The site is marked by a leucine on one of the target's helices, a nonpolar side chain surrounded by glutamates, arginines and a histidine. The target is a MerR family transcriptional regulator from Bacillota, possibly a single domain of it, and the binder is a 113-residue nanobody.

Target sequence: MRVADDKPVYNISVAADLVGVHPRTLRIYEEAGLVHPTRTPGNTRRYSQADIERLLHVRRLIEEIGVNIAGVRVILRIEERIGVSVEEWLED

Starting nanobody: DVQLVESGGGLVQPGGSLRLSCAASESVFRRSIVAWYRQGPGEQRELVAVIFSDGKPNYADSVKGRFTISRDNAKNMVYLLMSNLRPEDTAVYYCNRLRRDPWGQGTQVTVSS

A model of the two together, with the target as the first chain:
Amino acid sequence: MRVADDKPVYNISVAADLVGVHPRTLRIYEEAGLVHPTRTPGNTRRYSQADIERLLHVRRLIEEIGVNIAGVRVILRIEERIGVSVEEWLED
Amino acid sequence: DVQLVESGGGLVQPGGSLRLSCAASESVFRRSIVAWYRQGPGEQRELVAVIFSDGKPNYADSVKGRFTISRDNAKNMVYLLMSNLRPEDTAVYYCNRLRRDPWGQGTQVTVSS
Repeated sequence: MRVADDKPVYNISVAADLVGVHPRTLRIYEEAGLVHPTRTPGNTRRYSQADIERLLHVRRLIEEIGVNIAGVRVILRIEERIGVSVEEWLED
Repeated sequence: DVQLVESGGGLVQPGGSLRLSCAASESVFRRSIVAWYRQGPGEQRELVAVIFSDGKPNYADSVKGRFTISRDNAKNMVYLLMSNLRPEDTAVYYCNRLRRDPWGQGTQVTVSS
């Protein structure tokens, strides 16, 4: 992941459109600890480019692979510790 | 390693169309999530369109209804069909697989009368 891509630029509506889920789903993912958007002083969520890519990865695990939310949380923690994304293993 | 090469950019008038191509050196797109990004002068690179491995697309609001992302797994290609182009669409366009480095050189799209 590129470090410069962590600038928080997208509101929840734009992020939901890019990820292809309902905004409510993004709130569920945040509550489950799968994503950590920044908050503006007005308490509005802002998502970075890296957040969008993380959320696309989460959606794939849930919708394409069939992993439940708890399982996704475990996968994300493993990826963080070993420094490798399972996306490499999901590609041929 | 797989190499992704963008092509199809150029100079077009407002309202015109272009089809951008993203070619892979081997058949990796079958299971990949692929996205198109763009970076305008002095701007941060932004996500424009995404296509999932099953062919389902998503779009940024700024391009919805005007751009179409598609894939042809037999040819190892992902496309971005851009219609009704506006000057604001002027940018270098990049394709990439999700969560991957490095980026390609991109392809320049210029919308000007």

Every structure, gain, loss and neutral result here is a computational estimate, not a measurement. Numbering is sequential along each chain and follows no antibody scheme. Each step makes replacements in the nanobody and is compared with the working design, the best so far.

## Step 1: L98G

Binder Leu98, in CDR3, packs against target Glu53, Leu56 and His57. L98G is predicted to weaken binding, and the complex has no dependable pose. Glycine probably leaves this patch uncovered and loosens the loop.

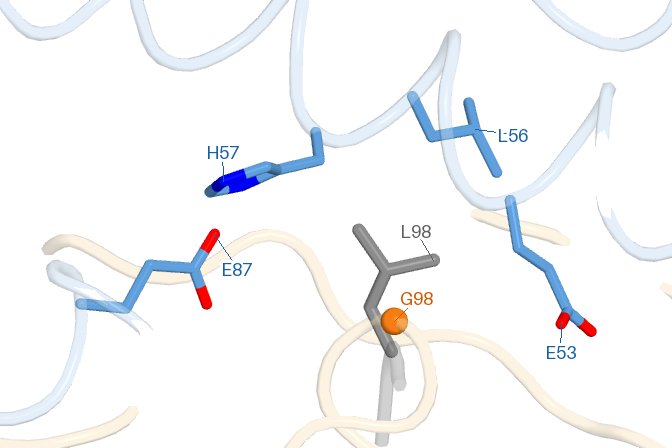
L98G beside target Glu53, Leu56 and His57, with the old side chain gray, the new residue orange and target residues blue. Each close-up shows one of several predicted models, with close polar atoms joined by dashes; only those that persist from model to model count as bonds in the text.

## Step 2: D101S

Binder Asp101, in CDR3, has no steady target contact. Under D101S, the modelled interface is about as strong as before. Serine makes no steady contact either. Binder Arg99 trades target His57 and Glu79 for Asp5 and Glu53, and binder Lys64 loses its salt bridge to target Asp17. These shifts may cancel, and the starting design stays.

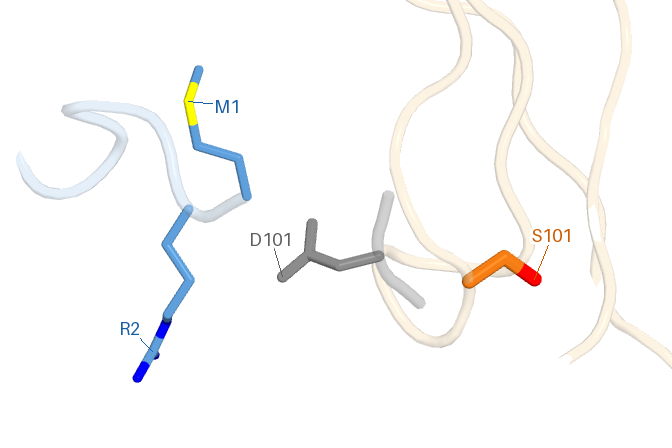
D101S with target Met1 and Arg2.

## Step 3: S32H/L98I/R100M

In CDR1, binder Ser32 hydrogen-bonds to target Glu91. In CDR3, Leu98 covers target Glu53, Leu56 and His57, while Arg100 packs on target Glu88 and pairs with Glu91. S32H/L98I/R100M is a computed gain for binding and becomes the working design.

His32 bonds to the backbone of target Glu87, Ile98 keeps Leu56 and His57, and Met100 lies against Glu87 and Glu88. Binder Ile33 also reaches target Leu56. Improved packing may outweigh the salt bridges that binder positions 97 and 100 lose with Glu91, but no single replacement can be credited.

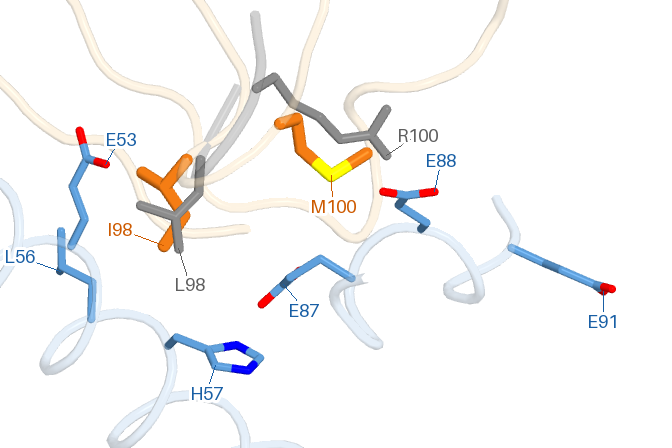
L98I/R100M among target Glu53, Leu56, His57, Glu87, Glu88 and Glu91.

## Step 4: R99N

Binder Arg99, in CDR3, packs on target Glu53 and His57 and forms a salt bridge with Glu79. R99N is predicted to weaken binding greatly, and no reliable pose emerges. Short, neutral asparagine probably supplies neither the packing nor the charge that suits this acidic surface.

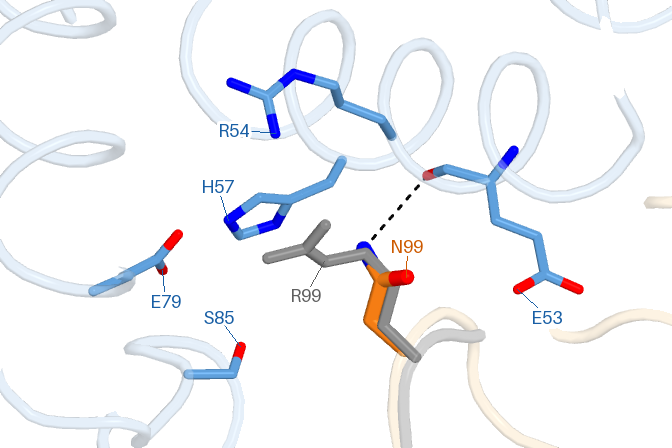
R99N with target Glu53, His57 and Glu79.

## Step 5: S27I/I98N/R99K

Binder Ser27, in CDR1, grazes target Asp92. Ile98 rests on target Leu56 and His57, and Arg99 spans Glu53, His57 and Glu79. Under S27I/I98N/R99K, the modelled interface becomes much weaker, with an uncertain placement. Polar asparagine plausibly suits Leu56 poorly, and lysine lacks arginine's broad hydrogen-bonding tip, but the effects cannot be separated.

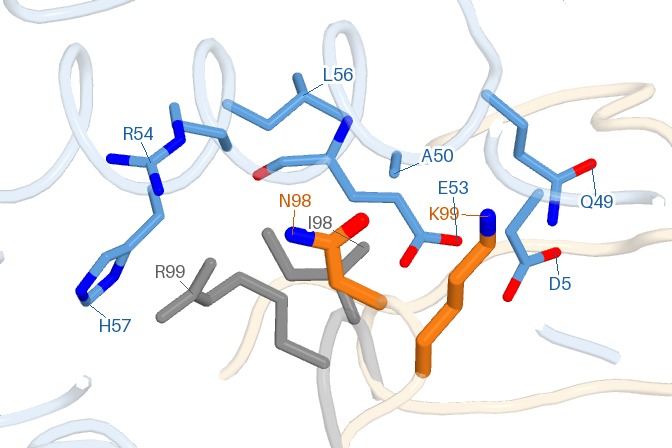
I98N/R99K laid onto the earlier design's pose, near target Glu53, Leu56 and His57.

## Step 6: R30K

Binder Arg30, in CDR1, packs on target Asp92 and hydrogen-bonds to it through its backbone. R30K is a non-event for predicted binding and is not kept. Lys30 has no steady contact, while binder Leu47 gains a backbone bond to target Tyr10. The contact with the target's last residue appears to be worth little.

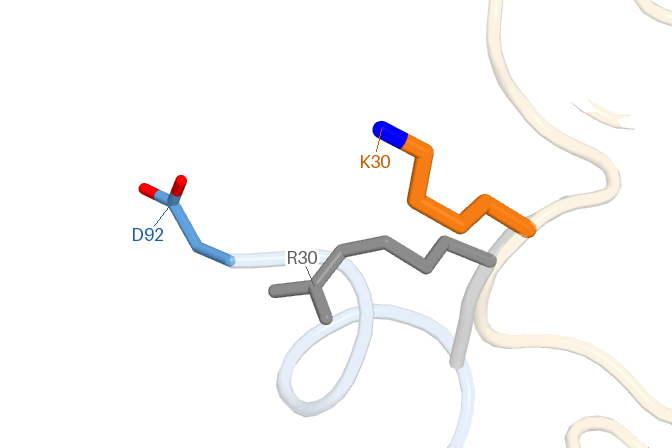
R30K beside target Asp92.

## Step 7: Y59L

Binder Tyr59, in CDR2, only brushes target Asp17 and Leu18. Y59L is expected to leave binding about unchanged and is set aside. Leucine still brushes Leu18, and binder Arg99 gains a backbone bond to target Arg2. Position 59 is probably too peripheral for its ring to matter.

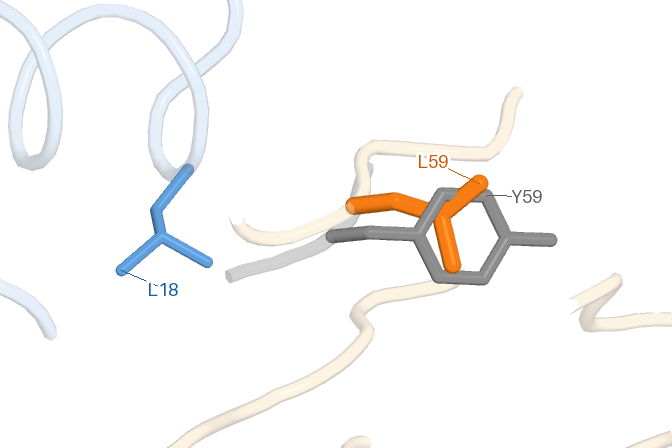
Y59L beside target Leu18.

## Step 8: S27A/I33L/N58Y

Binder Ser27 grazes target Asp92, and Ile33 in CDR1 packs on target Leu56 and Arg60. Asn58, in CDR2, lies against target Leu18 and bonds to its backbone. Under S27A/I33L/N58Y, the computed interface becomes far weaker and has no trustworthy pose. Tyrosine may be too large for the backbone contact, or leucine may fit differently over Leu56; neither is tested alone.

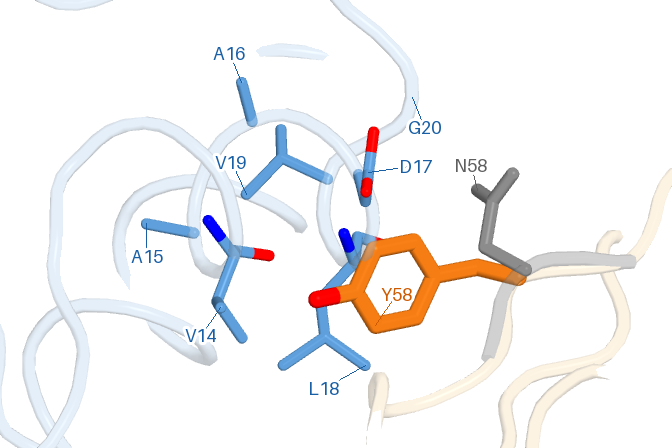
N58Y laid onto the earlier design's pose, near target Asp17, Leu18 and Val19.

## Step 9: R99S

Binder Arg99 lies along target Glu53 and His57 and pairs with Glu79. R99S is a large predicted loss for binding, leaving the pose unresolved. As with asparagine, a small polar side chain seems unable to replace arginine's reach and charge.

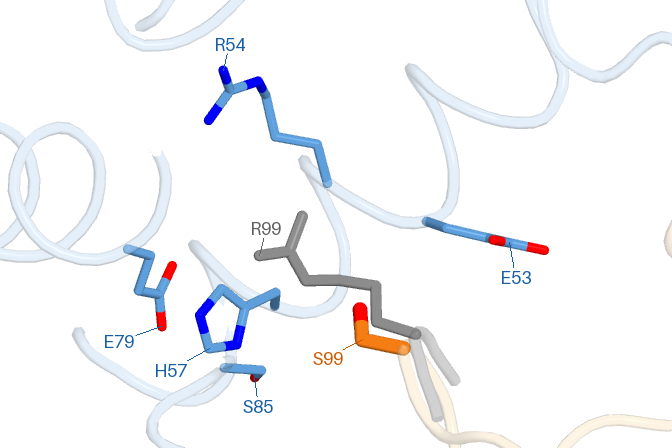
R99S with target Glu53, His57 and Glu79.

## Step 10: R30L

Binder Arg30 touches target Asp92 through packing and a backbone bond. R30L is predicted to leave binding essentially as it is and is not adopted. Leucine, like lysine, makes no steady contact, which suggests that this position needs no positive charge.

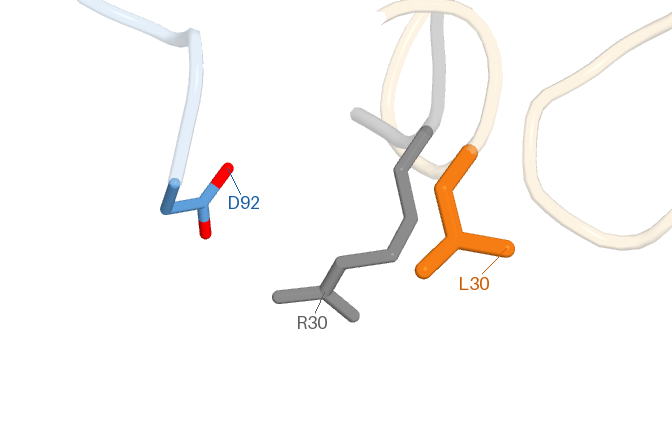
R30L beside target Asp92.

## Step 11: V28I/R31V/I33F

In CDR1, binder Val28 lightly touches target Asp92, and Ile33 covers target Leu56 and Arg60. Arg31 hydrogen-bonds with target Arg60, Glu91 and Asp92. Under V28I/R31V/I33F, the modelled interface becomes much weaker, and the nanobody cannot be placed with confidence. Valine lacks arginine's reach, and phenylalanine may crowd the helix. Both variants that alter Ile33 fare badly, though each carries other changes.

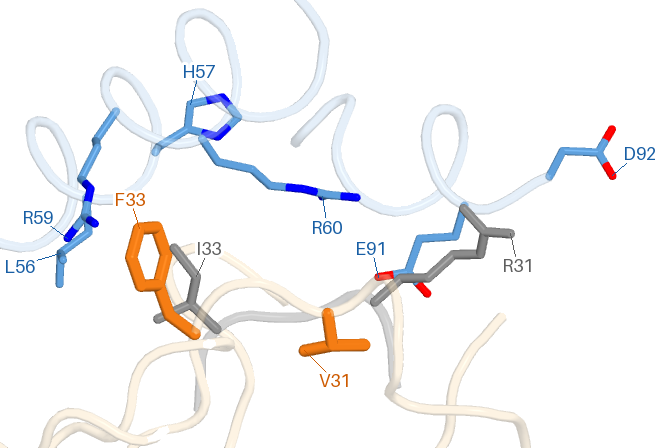
R31V/I33F with target Leu56, Arg60, Glu91 and Asp92.

## Step 12: D101S

Binder Asp101 still has no steady target contact, but the working design now carries S32H/L98I/R100M. Here D101S is a computed gain for binding and is carried forward.

Ser101 grazes target Arg2. In the framework, binder Tyr37 bonds to target Arg2, Gln44 packs on Asp5, and Leu47 bonds to Tyr10. The smaller, neutral residue may let the target's N-terminal segment settle against the nanobody. The contrast with step 2 suggests that the effect depends on the surrounding sequence.

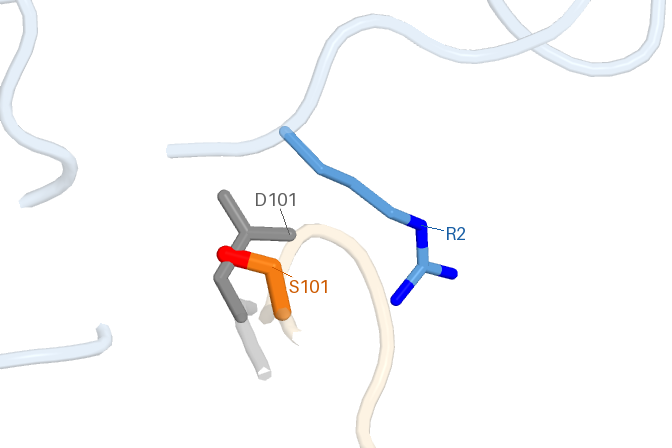
D101S beside target Arg2.

## Step 13: I98W

Binder Ile98 packs on target Leu56 and His57. I98W is predicted to weaken binding sharply, with no convincing pose. The indole ring is probably too bulky. Together with the glycine result, this points to a space sized for a medium aliphatic side chain.

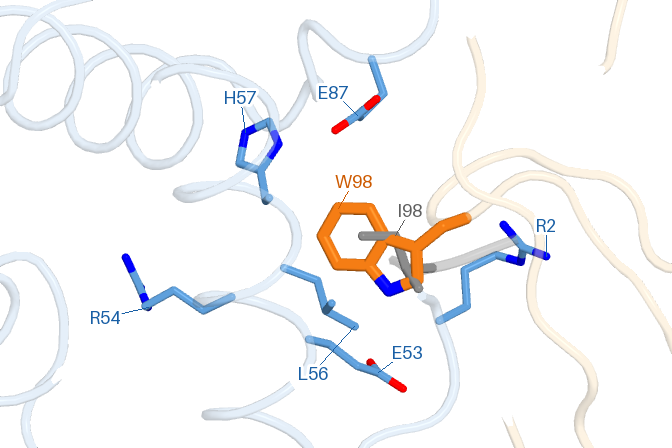
I98W among target Glu53, Leu56 and His57.

## Step 14: D54S

Binder Asp54, in CDR2, makes no steady target contact. Under D54S, the modelled interface becomes stronger, and the replacement joins the working design. Ser54 hydrogen-bonds to target Glu64, although binder Leu47 loses its bond to target Tyr10. The likely reason is that a hydroxyl can donate to a carboxylate that aspartate would repel.

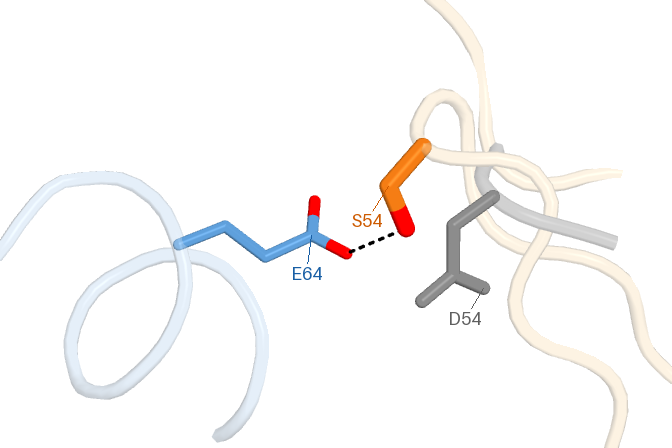
D54S beside target Glu64.

## Step 15: R31Q/S54N/R99L

Binder Arg31 bonds through its backbone to target Arg60 and packs on Glu91, while Ser54 bonds to target Glu64. Arg99 engages target Arg2, Glu53, His57 and Glu79. R31Q/S54N/R99L is a predicted loss for binding.

Gln31 keeps both contacts, but Asn54 loses Glu64. Leu99 retains the backbone bonds and packing while giving up the His57 hydrogen bond and the Glu79 salt bridge. These polar losses probably outweigh gains elsewhere, including binder Lys64 pairing with target Asp17, though their shares are unknown.

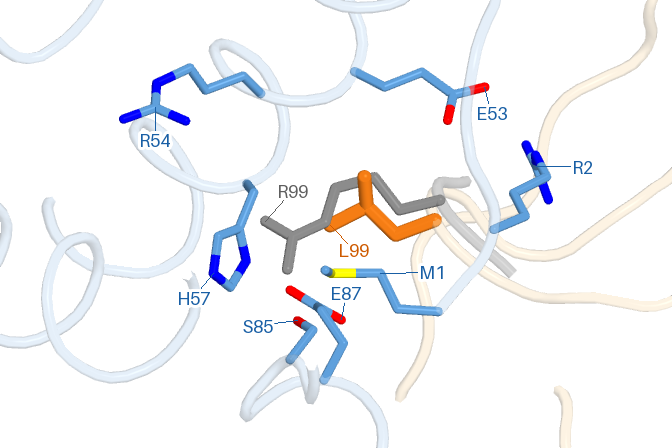
R99L with target Arg2, Glu53, His57 and Glu87.

## Step 16: S53P

Binder Ser53, in CDR2, makes only glancing contact with target Glu64. S53P is predicted to strengthen binding and is retained. Pro53 packs on target Arg60, binder Asn58 bonds to the backbone of target Asp17, and binder Lys64 pairs with the same aspartate. Proline offers a nonpolar ring to the arginine's long side chain and may also stiffen the loop in a useful shape.

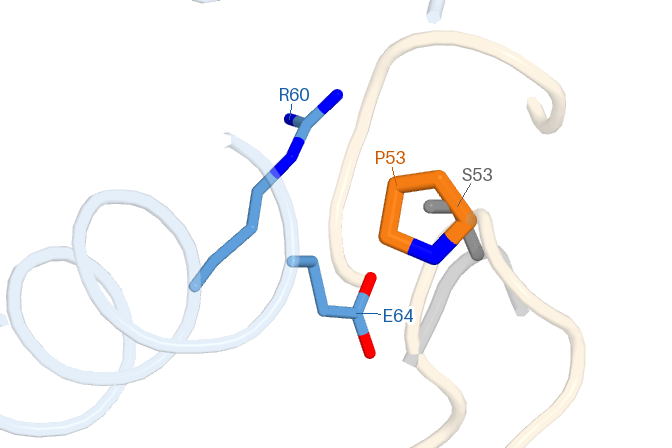
S53P with target Arg60 and Glu64.

## Step 17: V50I/F52Q/N96Y

In CDR2, binder Val50 packs on target Leu56, and Phe52 covers Leu56, Arg59, Arg60 and Glu64. Asn96, in CDR3, grazes target Arg2. Under V50I/F52Q/N96Y, the computed interface becomes weaker.

Ile50 adds target Leu18 and Tyr96 remains marginal, but Gln52 keeps only Glu64. Binder Asn58 trades its bonds to the target backbone at Asp17 and Leu18 for one to Arg59. Losing the aromatic cover over the helix is a plausible cause, though it is not isolated.

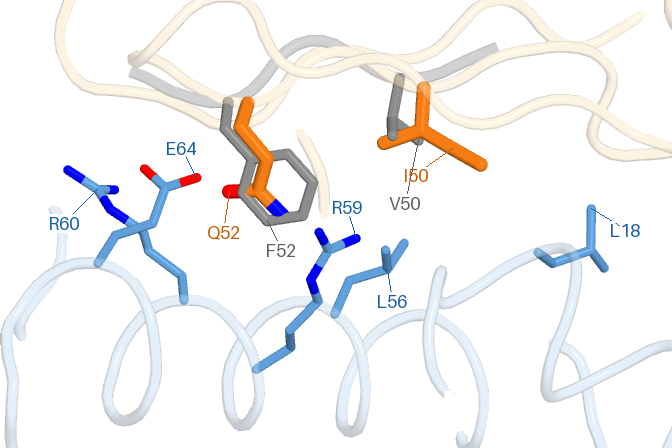
V50I/F52Q with target Leu18, Leu56, Arg59, Arg60 and Glu64.

## Step 18: H32S/S54D/I98L

Binder His32 packs on target Glu87, Ser54 bonds to Glu64, and Ile98 covers Glu53, Leu56 and His57. H32S/S54D/I98L, which restores three starting residues, is a large computed loss for binding.

The pose shifts. Ser32 only skims target Arg60, Asp54 has no steady contact, and Leu98 misses His57. Binder Phe52 also loses target Arg60 and Glu64. Renewed repulsion from Glu64 would agree with step 14, but the other reversions may contribute.

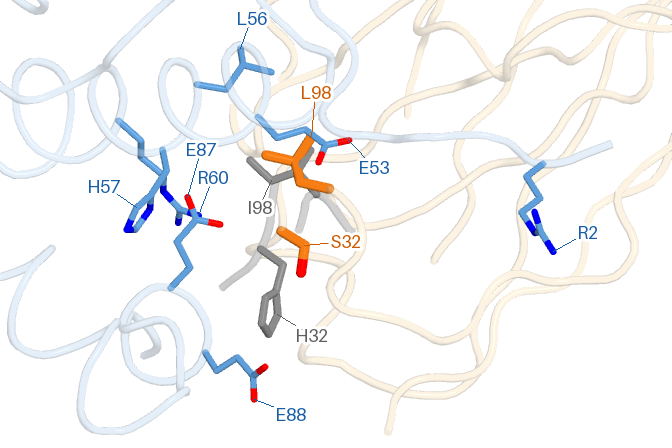
H32S/I98L with target Glu53, Leu56, His57, Arg60 and Glu87.

## What the target favors

The best design is the one from step 16, carrying S32H/S53P/D54S/L98I/R100M/D101S. It is predicted to bind far better than the starting nanobody, and its interface is modelled with confidence.

Final nanobody: DVQLVESGGGLVQPGGSLRLSCAASESVFRRHIVAWYRQGPGEQRELVAVIFPSGKPNYADSVKGRFTISRDNAKNMVYLLMSNLRPEDTAVYYCNRIRMSPWGQGTQVTVSS

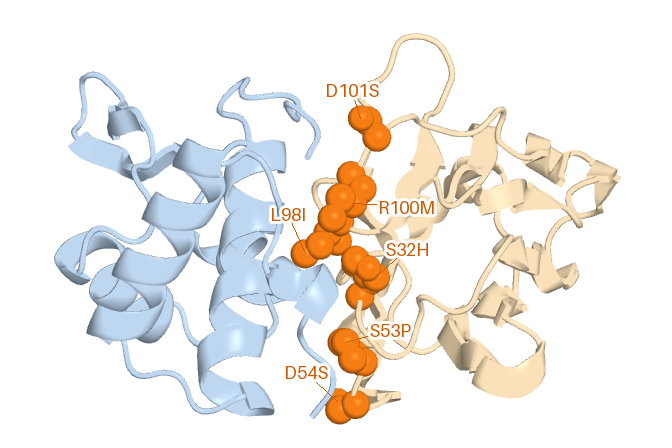
The whole final complex, with the target pale blue, the binder pale orange and the side chains that differ from the start as orange spheres.

The predictions favor nonpolar cover over target Leu56 and its helical neighbors, supplied by binder Ile33, Val50, Phe52 and Ile98, with Pro53 against target Arg60. Position 98 appears to need a medium aliphatic side chain, since glycine and tryptophan each fare poorly. Support for keeping Ile33 and Phe52 comes only from combined replacements.

Around that core, the predictions favor well-placed polar groups. Binder Arg99 packs on target Glu53 and His57 and pairs with Glu79 and Glu87, and every variant replacing it fares worse. Position 54 suits a small hydrogen-bond donor facing target Glu64, and binder Asn58 bonds to the target backbone at Asp17 and Leu18. Serine at 101 helps in the improved background, where CDR3 lies along target Arg2. Binder positions 30 and 59 tolerate the replacements tried. The changes to avoid are extremes of size at 98, short neutral side chains at 99, and a negative charge at 54.